The target is SH3 domain binding glutamate rich protein like 2, from Gnathostomata.

Target sequence, whose residues appear without a chain prefix: MVIRVFIASSSASVAIKKRQQDVVRFLEANRIEFEEVDITMSEEKRQWMYKNIPEDRQPAQGNPLPPQIFSDDRYCGVSSCCGCHWMIY

Starting antibody Fv, with heavy (HC) and light (LC) chains each numbered sequentially: VH: EVQLLESGGGLVQPGGSLRLSCAASGFTFSEYVMNWVRQAPGKGLEWVSSIFSRGNTAYYADSLKGRFTISRDNSKNTLYLQMNSLRAEDTAVYYCARSDKLAFDIWGQGTLVTVSS VL: QSVLTQPPSASGTPGQRVTISCTGTSSLSGSGMDVSWYQQLPGTAPKLLIYGNNKRPSGVPNRFSGSKSGTSASLAISGLRSEDFADYYCGTFDFSGMQTVFGGGTRLEIK

This is the structural model for those sequences.
Amino acid sequence: MVIRVFIASSSASVAIKKRQQDVVRFLEANRIEFEEVDITMSEEKRQWMYKNIPEDRQPAQGNPLPPQIFSDDRYCGVSSCCGCHWMIY
Amino acid sequence: EVQLLESGGGLVQPGGSLRLSCAASGFTFSEYVMNWVRQAPGKGLEWVSSIFSRGNTAYYADSLKGRFTISRDNSKNTLYLQMNSLRAEDTAVYYCARSDKLAFDIWGQGTLVTVSS
Amino acid sequence: QSVLTQPPSASGTPGQRVTISCTGTSSLSGSGMDVSWYQQLPGTAPKLLIYGNNKRPSGVPNRFSGSKSGTSASLAISGLRSEDFADYYCGTFDFSGMQTVFGGGTRLEIK
């Protein structure tokens, strides 16, 4: 079992950056082992993230935004910030 | 041994304010997320607020409507809850709790807050 | 918002085994996040019994065990004793609000 946190290291959105930091810091302070998966420069990692969120949790418009949390392949949820935008490289 | 000790509870009128404290000992306080959890008389547990280990980020239950402020002083190993604009529904025992492994592994004994006219 | 549902009460006799259920709403059904269990003896603070769905902290007897399947979790107590009379709460962490959600609690009576 591996907890994976999908993040974008080069996000233009202050809200997304803060949300990513909060998730990572929270997991660290709870002694949870996890791996960060940076999607900024990897189309493969972005596409995996987009496809593995259950359909009933997908956004109404556009692609899912980081952070996104998985336990192996099971979706653990997202704290998406509605209206937040960031650039993917 | 690891201990949490709450204080500052009491009787207060609606609209009033109280500040709760929680003294921590027996562990490195600055390395843990700390929480307040409350329990109204005869009711279940309700998470109130969390503050991250460095004190720079905090989260609150939506039901508080911005009336409470969590803070910590890592140099004094103390957690605080400033409660303003108190209402009757805030009457509860307030517990200080430490997060570990996404659970609350250490709890204080609680301090009673009664909001009544 | 997320809801964890527990039966309001449960009962058993000394020596028996009882289970207490904790069922999440559909918003928690896809969550991979762990369930924790807390015991609250009359007039005392809650105490952690189970974390990570099925792990016991040091000092918690092995007659307490936990499991999770899908949206449902269970606390099992074997070899019931009179001192097991307490309220039992499940809890889980919800990243959407960086919050812990508790079930409504189950009062366990020993007859």
């Amino acid at each position: 079992m591996v907890i994976r946190v999908f993040i974008a290291s080069s996000s233009a959105s202050v809200a997304i950056k803060k949300r990513q930091q909060d998730v990572v810091r929270f997991l660290e302070a709870n002694r949870i082992e996890f791996e960060e998966v940076d999607i900024t420069m990897s189309e493969e990692k972005r596409q995996w993230m987009y496809k593995n969120i259950p359909e009933d949790r997908q956004p109404a418009q556009g692609n899912p935004l980081p952070p996104q949390i998985f336990s192996d392949d099971r979706y653990c949820g997202v704290s998406s910030c509605c209206g937040c935008h960031w650039m993917i490289y | 041994e690891v201990q949490l000790l709450e204080s500052g509870g009491g009787l207060v009128q609606p609209g009033g304010s109280l500040r709760l404290s929680c003294a921590a000992s027996g562990f490195t306080f600055s390395e843990y997320v700390m929480n307040w959890v409350r329990q109204a008389p005869g009711k279940g547990l309700e998470w109130v607020s969390s503050i991250f280990s460095r004190g720079n980020t905090a989260y609150y239950a939506d039901s508080l409507k911005g009336r409470f402020t969590i803070s910590r002083d890592n140099s004094k190993n103390t957690l605080y809850l400033q409660m303003n604009s108190l209402r009757a529904e805030d009457t509860a025992v307030y517990y200080c709790a430490r997060s570990d492994k996404l659970a609350f592994d250490i709890w204080g004994q609680g301090t009673l807050v009664t909001v009544s006219s | 918002q997320s809801v964890l549902t527990q039966p309001p009460s449960a009962s058993g006799t000394p020596g028996q085994r009882v289970t207490i259920s904790c069922t999440g709403t559909s918003s928690l059904s896809g969550s991979g996040m762990d369930v924790s269990w807390y015991q609250q003896l009359p007039g005392t603070a809650p105490k952690l019994l189970i974390y990570g769905n099925n792990k016991r902290p040091s000092g918690v007897p092995n007659r307490f065990s936990g499991s999770k399947s899908g949206t449902s979790a269970s606390l099992a107590i074997s070899g019931l004793r009179s001192e097991d009379f307490a309220d039992y709460y499940c809890g889980t962490f919800d990243f959407s609000g960086m919050q812990t959600v508790f079930g409504g609690g189950t009062r366990l009576e020993i007859k």

All structures and binding effects here are computed predictions, not measurements.

Is the HC Y59R + HC D100G + LC G32Y variant worth synthesizing if my goal is tighter binding?

Prediction: No, it probably binds far worse than the starting design, our first baseline. HC Y59 in CDR-H2 hydrogen-bonds to D22 and lies against it, while HC D100 only grazes N30 and R31. LC G32 sits near S71, Y75 and C76, where a tyrosine may not fit. The variant cannot be placed reliably, so the cause stays open.

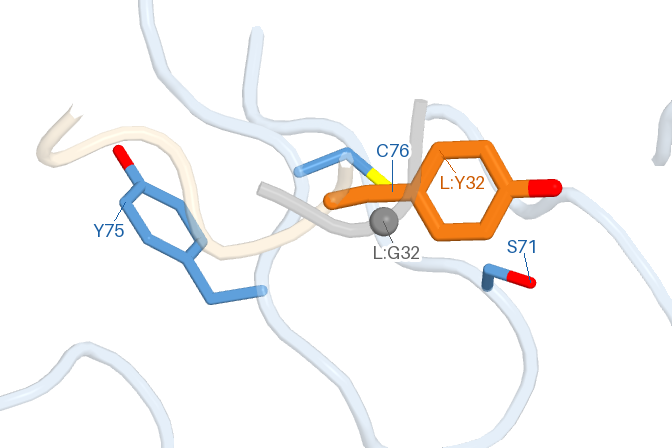
LC G32Y overlaid on the earlier pose near S71, Y75 and C76, with the old residue gray, the new one orange and the target's residues blue. Here and below, any dashes link polar atoms that lie close in one sampled model; some don't hold up in repeat predictions, and the text doesn't count them.

Does HC S99P + LC S31V + LC F95M bind the target more tightly than the baseline?

Prediction: No; binding is expected to be much weaker. The two serines make little contact, but LC F95 in CDR-L3 rests on hydrophobic V23, L27 and I69. Methionine may fill that patch poorly, and proline may distort CDR-H3. Without a dependable model of the complex, both are guesses.

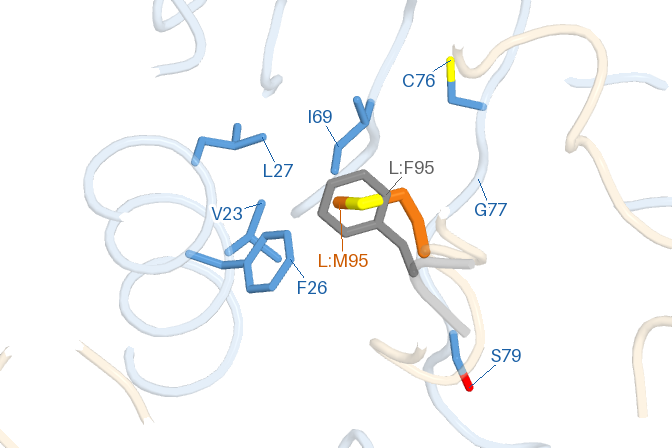
LC F95M with V23, F26, L27 and I69.

Is it true that LC F93Y + LC G97R would leave binding unaffected?

Prediction: No, binding would drop. LC Y93 meets F26 as the phenylalanine does, and LC R97 only brushes H85 and W86, where glycine has no steady partner. LC F95 even gains contact with F26, so the contacts do not explain the decline.

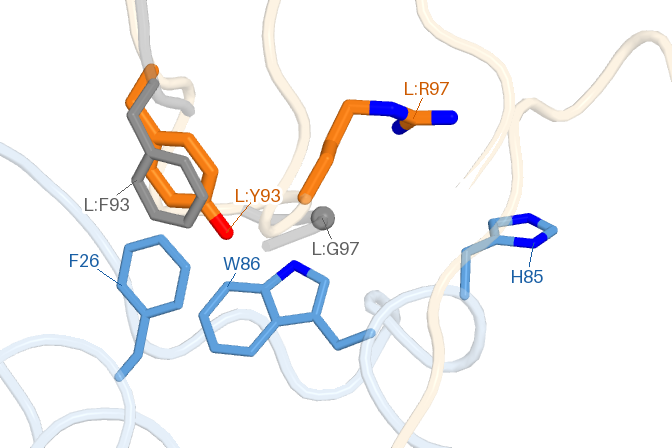
LC F93Y and LC G97R with F26, H85 and W86.

Is HC V33I + HC S99M + LC S96N worth making for tighter binding?

Prediction: Yes, it likely binds better, and it becomes the baseline. HC I33 in CDR-H1 keeps the contact with F26 and extends to A29. HC M99 in CDR-H3 settles against F26 and N30, whereas serine only skims the helix. LC N96 turns a glancing contact into hydrogen bonds with the backbone of V78 and S79. Fuller packing and better polar reach may both help, but this round cannot separate them.

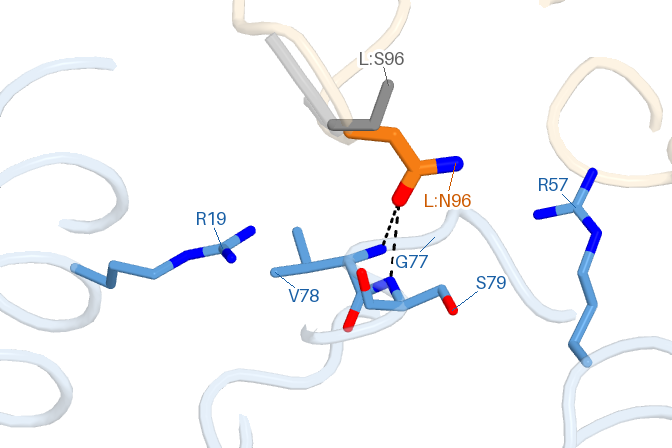
LC S96N with R19, V78 and S79.

Does HC F52L + HC T57R + HC L102N + LC F95W bind more tightly than the baseline?

Prediction: No; binding should be far weaker, and the model finds no trustworthy placement. HC T57 is peripheral, but the other mutations alter the hydrophobic core. HC F52 covers D22, R25 and F26, HC L102 lies against F26, N30 and I32, and LC F95 nestles among V23, F26, L27, I69 and V78. Making these smaller, polar and bulkier, respectively, could spoil the fit.

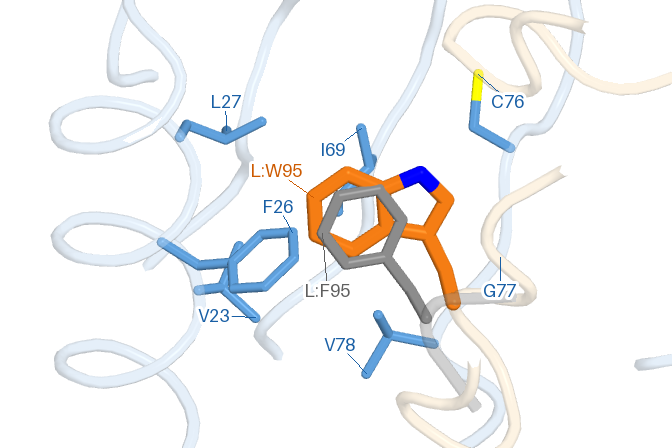
LC F95W overlaid on the earlier pose among V23, F26, L27, I69 and V78.

Would HC K101R + LC N96S leave binding unaffected?

Prediction: No, binding would fall. Returning LC 96 to serine gives up the hydrogen bonds to V78 and S79. HC R101 in CDR-H3 keeps its backbone bonds to N30, but loses the bond to the R31 backbone and puts its positive charge near that arginine. HC E31 and HC Y32 also let go of R31. Either set of losses could be responsible.

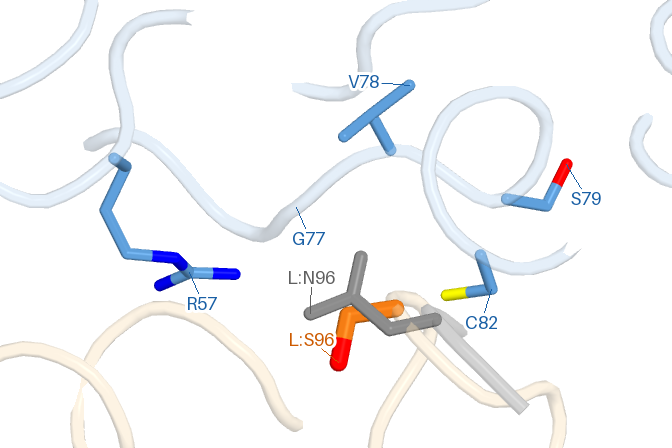
LC N96S with V78 and S79.

If I want tighter binding, is LC F93I + LC M98F worth synthesizing?

Prediction: Yes, binding likely improves, and both mutations join the baseline. LC I93 preserves the contact with F26. LC F98 spreads across D22, V23 and F26, where methionine reaches only F26, suggesting that a broad ring suits this face of the helix. LC G32 also gains a backbone hydrogen bond with Y75, and LC N96 trades its bond to V78 for one to R19.

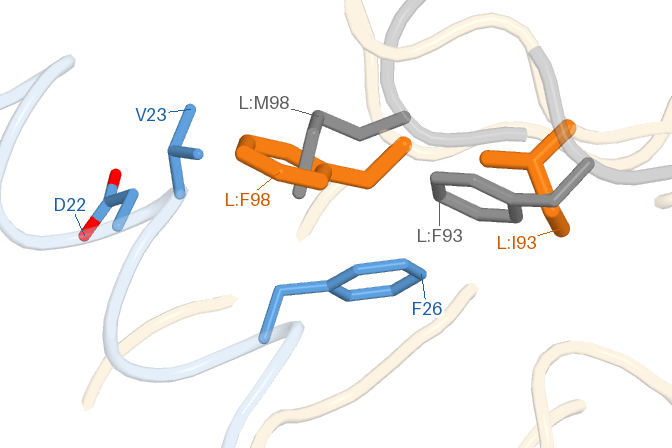
LC M98F and LC F93I with D22, V23 and F26.

Compared with the baseline, does HC M99F + HC L102Y + LC S27D + LC S31G bind more tightly?

Prediction: No; modelled binding is much weaker. HC M99 and HC L102 both press against F26 and N30, so two rigid rings in their place may crowd each other. The CDR-L1 serines only lightly touch R57 and Y75. No reliable complex emerges to test the crowding idea.

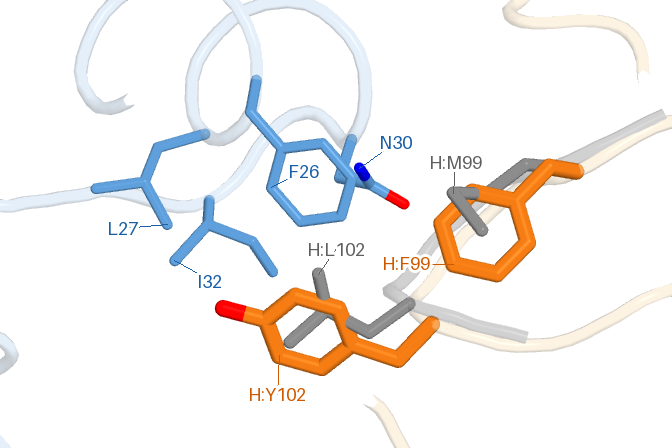
HC L102Y and HC M99F with F26, L27, N30 and I32.

Is it true that HC F52W + LC L28N + LC D34I + LC G97E would leave binding as it is?

Prediction: No, binding would rise, making this the new baseline. LC I34 in CDR-L1 contacts M1 and S71, where aspartate has no steady partner, plausibly extending the nonpolar interface. HC W52 covers D22 and F26 as before, with a larger ring. LC N28 just brushes R57 and C76, and LC E97 makes no lasting contact.

Elsewhere, LC S26 gains a hydrogen bond to D56 and an unfavorable pairing of HC R54 with R25 disappears, though HC Y59 loses its bond to D22. No single mutation can take the credit.

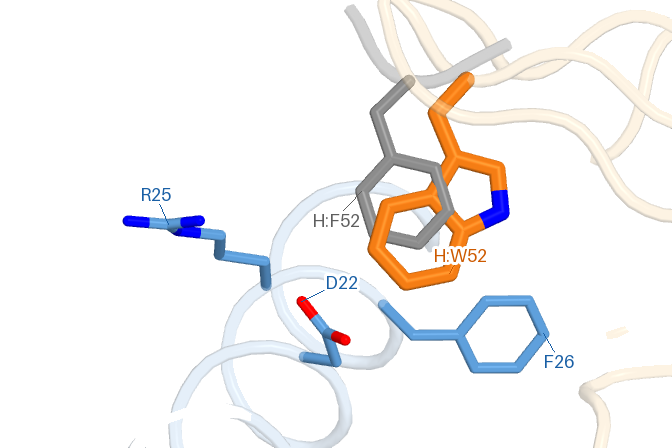
HC F52W with D22, R25 and F26.

Is HC D100N + HC L102F worth synthesizing for tighter binding?

Prediction: Probably not; binding looks unchanged, so the baseline stays. Neutral HC N100 forfeits the salt bridge with R31. HC F102 keeps the leucine's contacts and adds L27, which LC F95 loses. Gains and losses may cancel, and a ring at HC 102 appears tolerable.

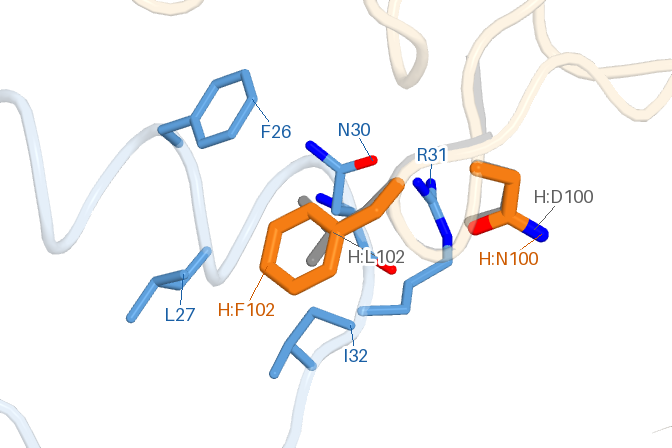
HC L102F and HC D100N with F26, L27, N30, R31 and I32.

Does HC M99D + HC K101Y + LC S31A + LC N96D bind more tightly than the baseline?

Prediction: No; binding is expected to be far weaker. HC D99 loses the packing against F26 and N30 and brings a charge to a site that seems to prefer a nonpolar chain. HC Y101 drops the hydrogen bond to the R31 backbone, while LC A31 still meets R74. LC D96 swaps its bonds to R19 for a salt bridge with R57, but the binder shifts and CDR-L1 loses its bonds to D56 and Y75.

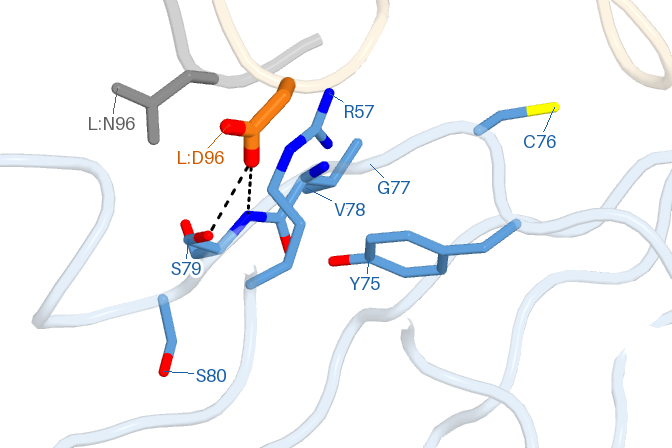
LC N96D with R57, G77, V78 and S79.

Would binding be unaffected by HC W52F + HC M99S + HC K101R + LC F98M?

Prediction: No, it would drop. HC S99 no longer reaches F26, LC M98 gives up D22, and HC R101 loses hold of R31. HC F52 keeps the tryptophan's partners and adds R25. Thinner packing around the F26 helix is a plausible cause.

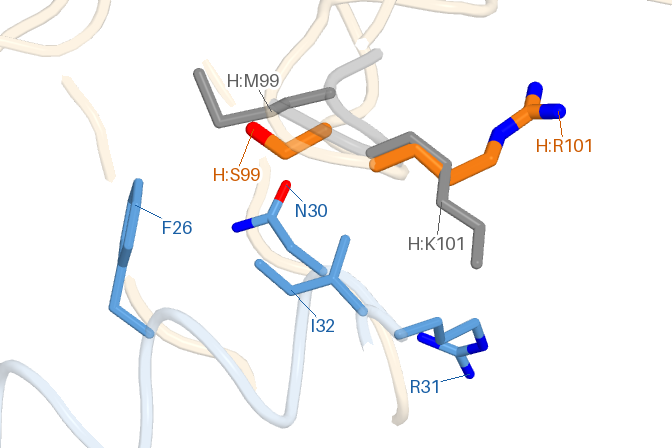
HC K101R and HC M99S with F26, N30, R31 and I32.

Is HC I33Y + HC K101R + HC A103Y + LC F95L worth making if I want tighter binding?

Prediction: No, it probably binds far worse. Bulky tyrosines replace HC I33, against F26 and A29, and HC A103, close to N30. Leucine may underfill the site of LC F95 among F26, L27, I69, C76 and V78. The variant's position is too uncertain to judge these changes or the arginine.

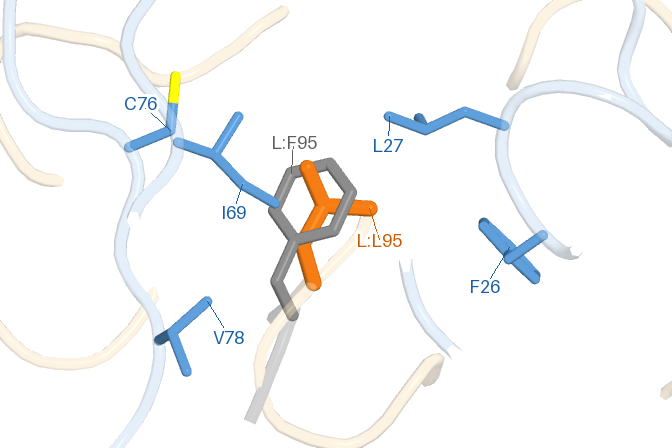
LC F95L with F26, L27, I69, C76 and V78.

Does HC K101R + LC N28D bind the target more tightly than the baseline?

Prediction: No, modelled binding is essentially unchanged, and neither mutation is kept. HC R101 retains the hydrogen bonds to the backbone of N30 and R31. LC D28 settles against P54, while neighboring CDR-L1 serines lose their bonds to D56 and R57. Those outer bonds seem dispensable, and HC K101R alone may not account for the earlier declines.

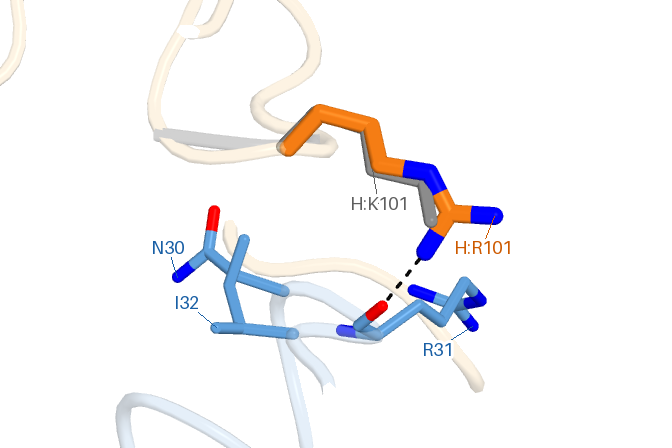
HC K101R with N30, R31 and I32.

Is it true that HC W52F + HC K101R + LC N96D + LC F98M would leave binding unaffected?

Prediction: No, binding would weaken. LC M98 holds only F26, losing D22 and V23, while HC F52 keeps the same partners with a smaller ring. HC R101 brings like charge near R31. LC D96 forms a salt bridge with R57 and bonds to the backbone of V78 and S79, but these polar gains apparently do not offset the other changes.

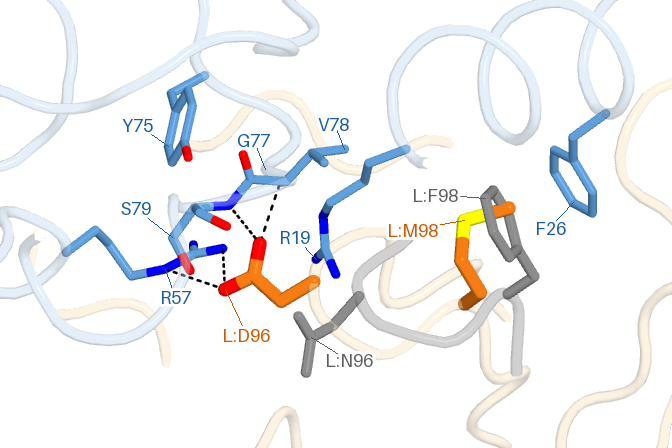
LC N96D and LC F98M with R19, F26, R57, V78 and S79.

For tighter binding, is HC Y32D + HC S53K + LC F98T worth synthesizing?

Prediction: No, it probably binds worse. HC D32 replaces ring packing against R31 with a salt bridge, and HC K53 loses the serine's faint contact with A29. Small LC T98 only grazes F26, leaving D22 and V23 behind. This fits a preference for a large side chain at LC 98, though that mutation is not tested alone.

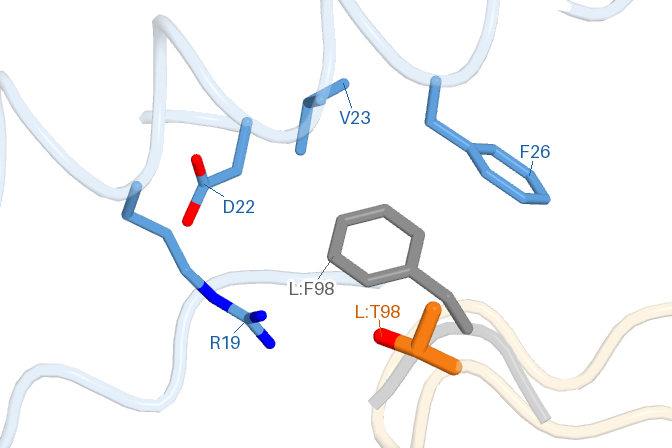
LC F98T with D22, V23 and F26.

The best design is the baseline from round 9. It is predicted to bind far better than the start, with a confidently modelled interface, and carries HC V33I + HC F52W + HC S99M and LC L28N + LC D34I + LC F93I + LC S96N + LC G97E + LC M98F.

Final sequence: VH: EVQLLESGGGLVQPGGSLRLSCAASGFTFSEYIMNWVRQAPGKGLEWVSSIWSRGNTAYYADSLKGRFTISRDNSKNTLYLQMNSLRAEDTAVYYCARMDKLAFDIWGQGTLVTVSS VL: QSVLTQPPSASGTPGQRVTISCTGTSSNSGSGMIVSWYQQLPGTAPKLLIYGNNKRPSGVPNRFSGSKSGTSASLAISGLRSEDFADYYCGTIDFNEFQTVFGGGTRLEIK

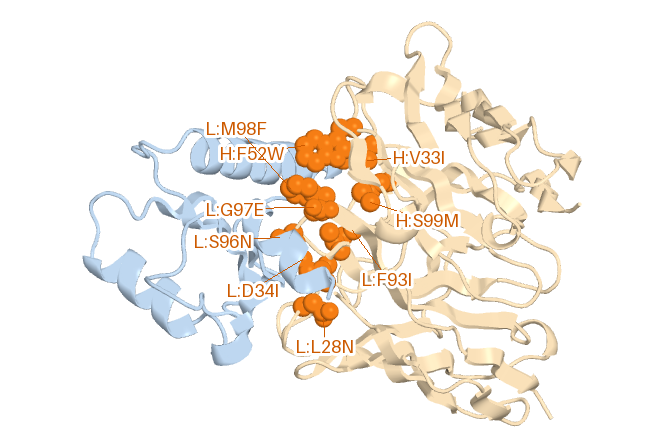
The final complex, with the target pale blue, the binder pale orange and side chains that differ from the start as orange spheres.

What does this target want from a binder?

The predictions favor close nonpolar packing around F26 and its helix. That means aliphatic chains at HC I33, HC M99 and LC I93, rings at HC W52, LC F95 and LC F98, and leucine or phenylalanine at HC 102. LC I34 extends the contact to M1 and S71.

At the edges, the models favor backbone hydrogen bonds from HC 101 to N30 and from LC G32 to Y75, with asparagine at LC 96 reaching R19 and S79. HC Y32 and HC D100 engage R31, though the latter's salt bridge may be expendable.

The predictions argue against shrinking HC 99 or LC 98, adding several bulky rings near the helix at once, and giving up packing for salt bridges. Every variant that replaces LC F95 is predicted to bind far worse. Because mutations always come in groups, these preferences are inferences rather than isolated effects.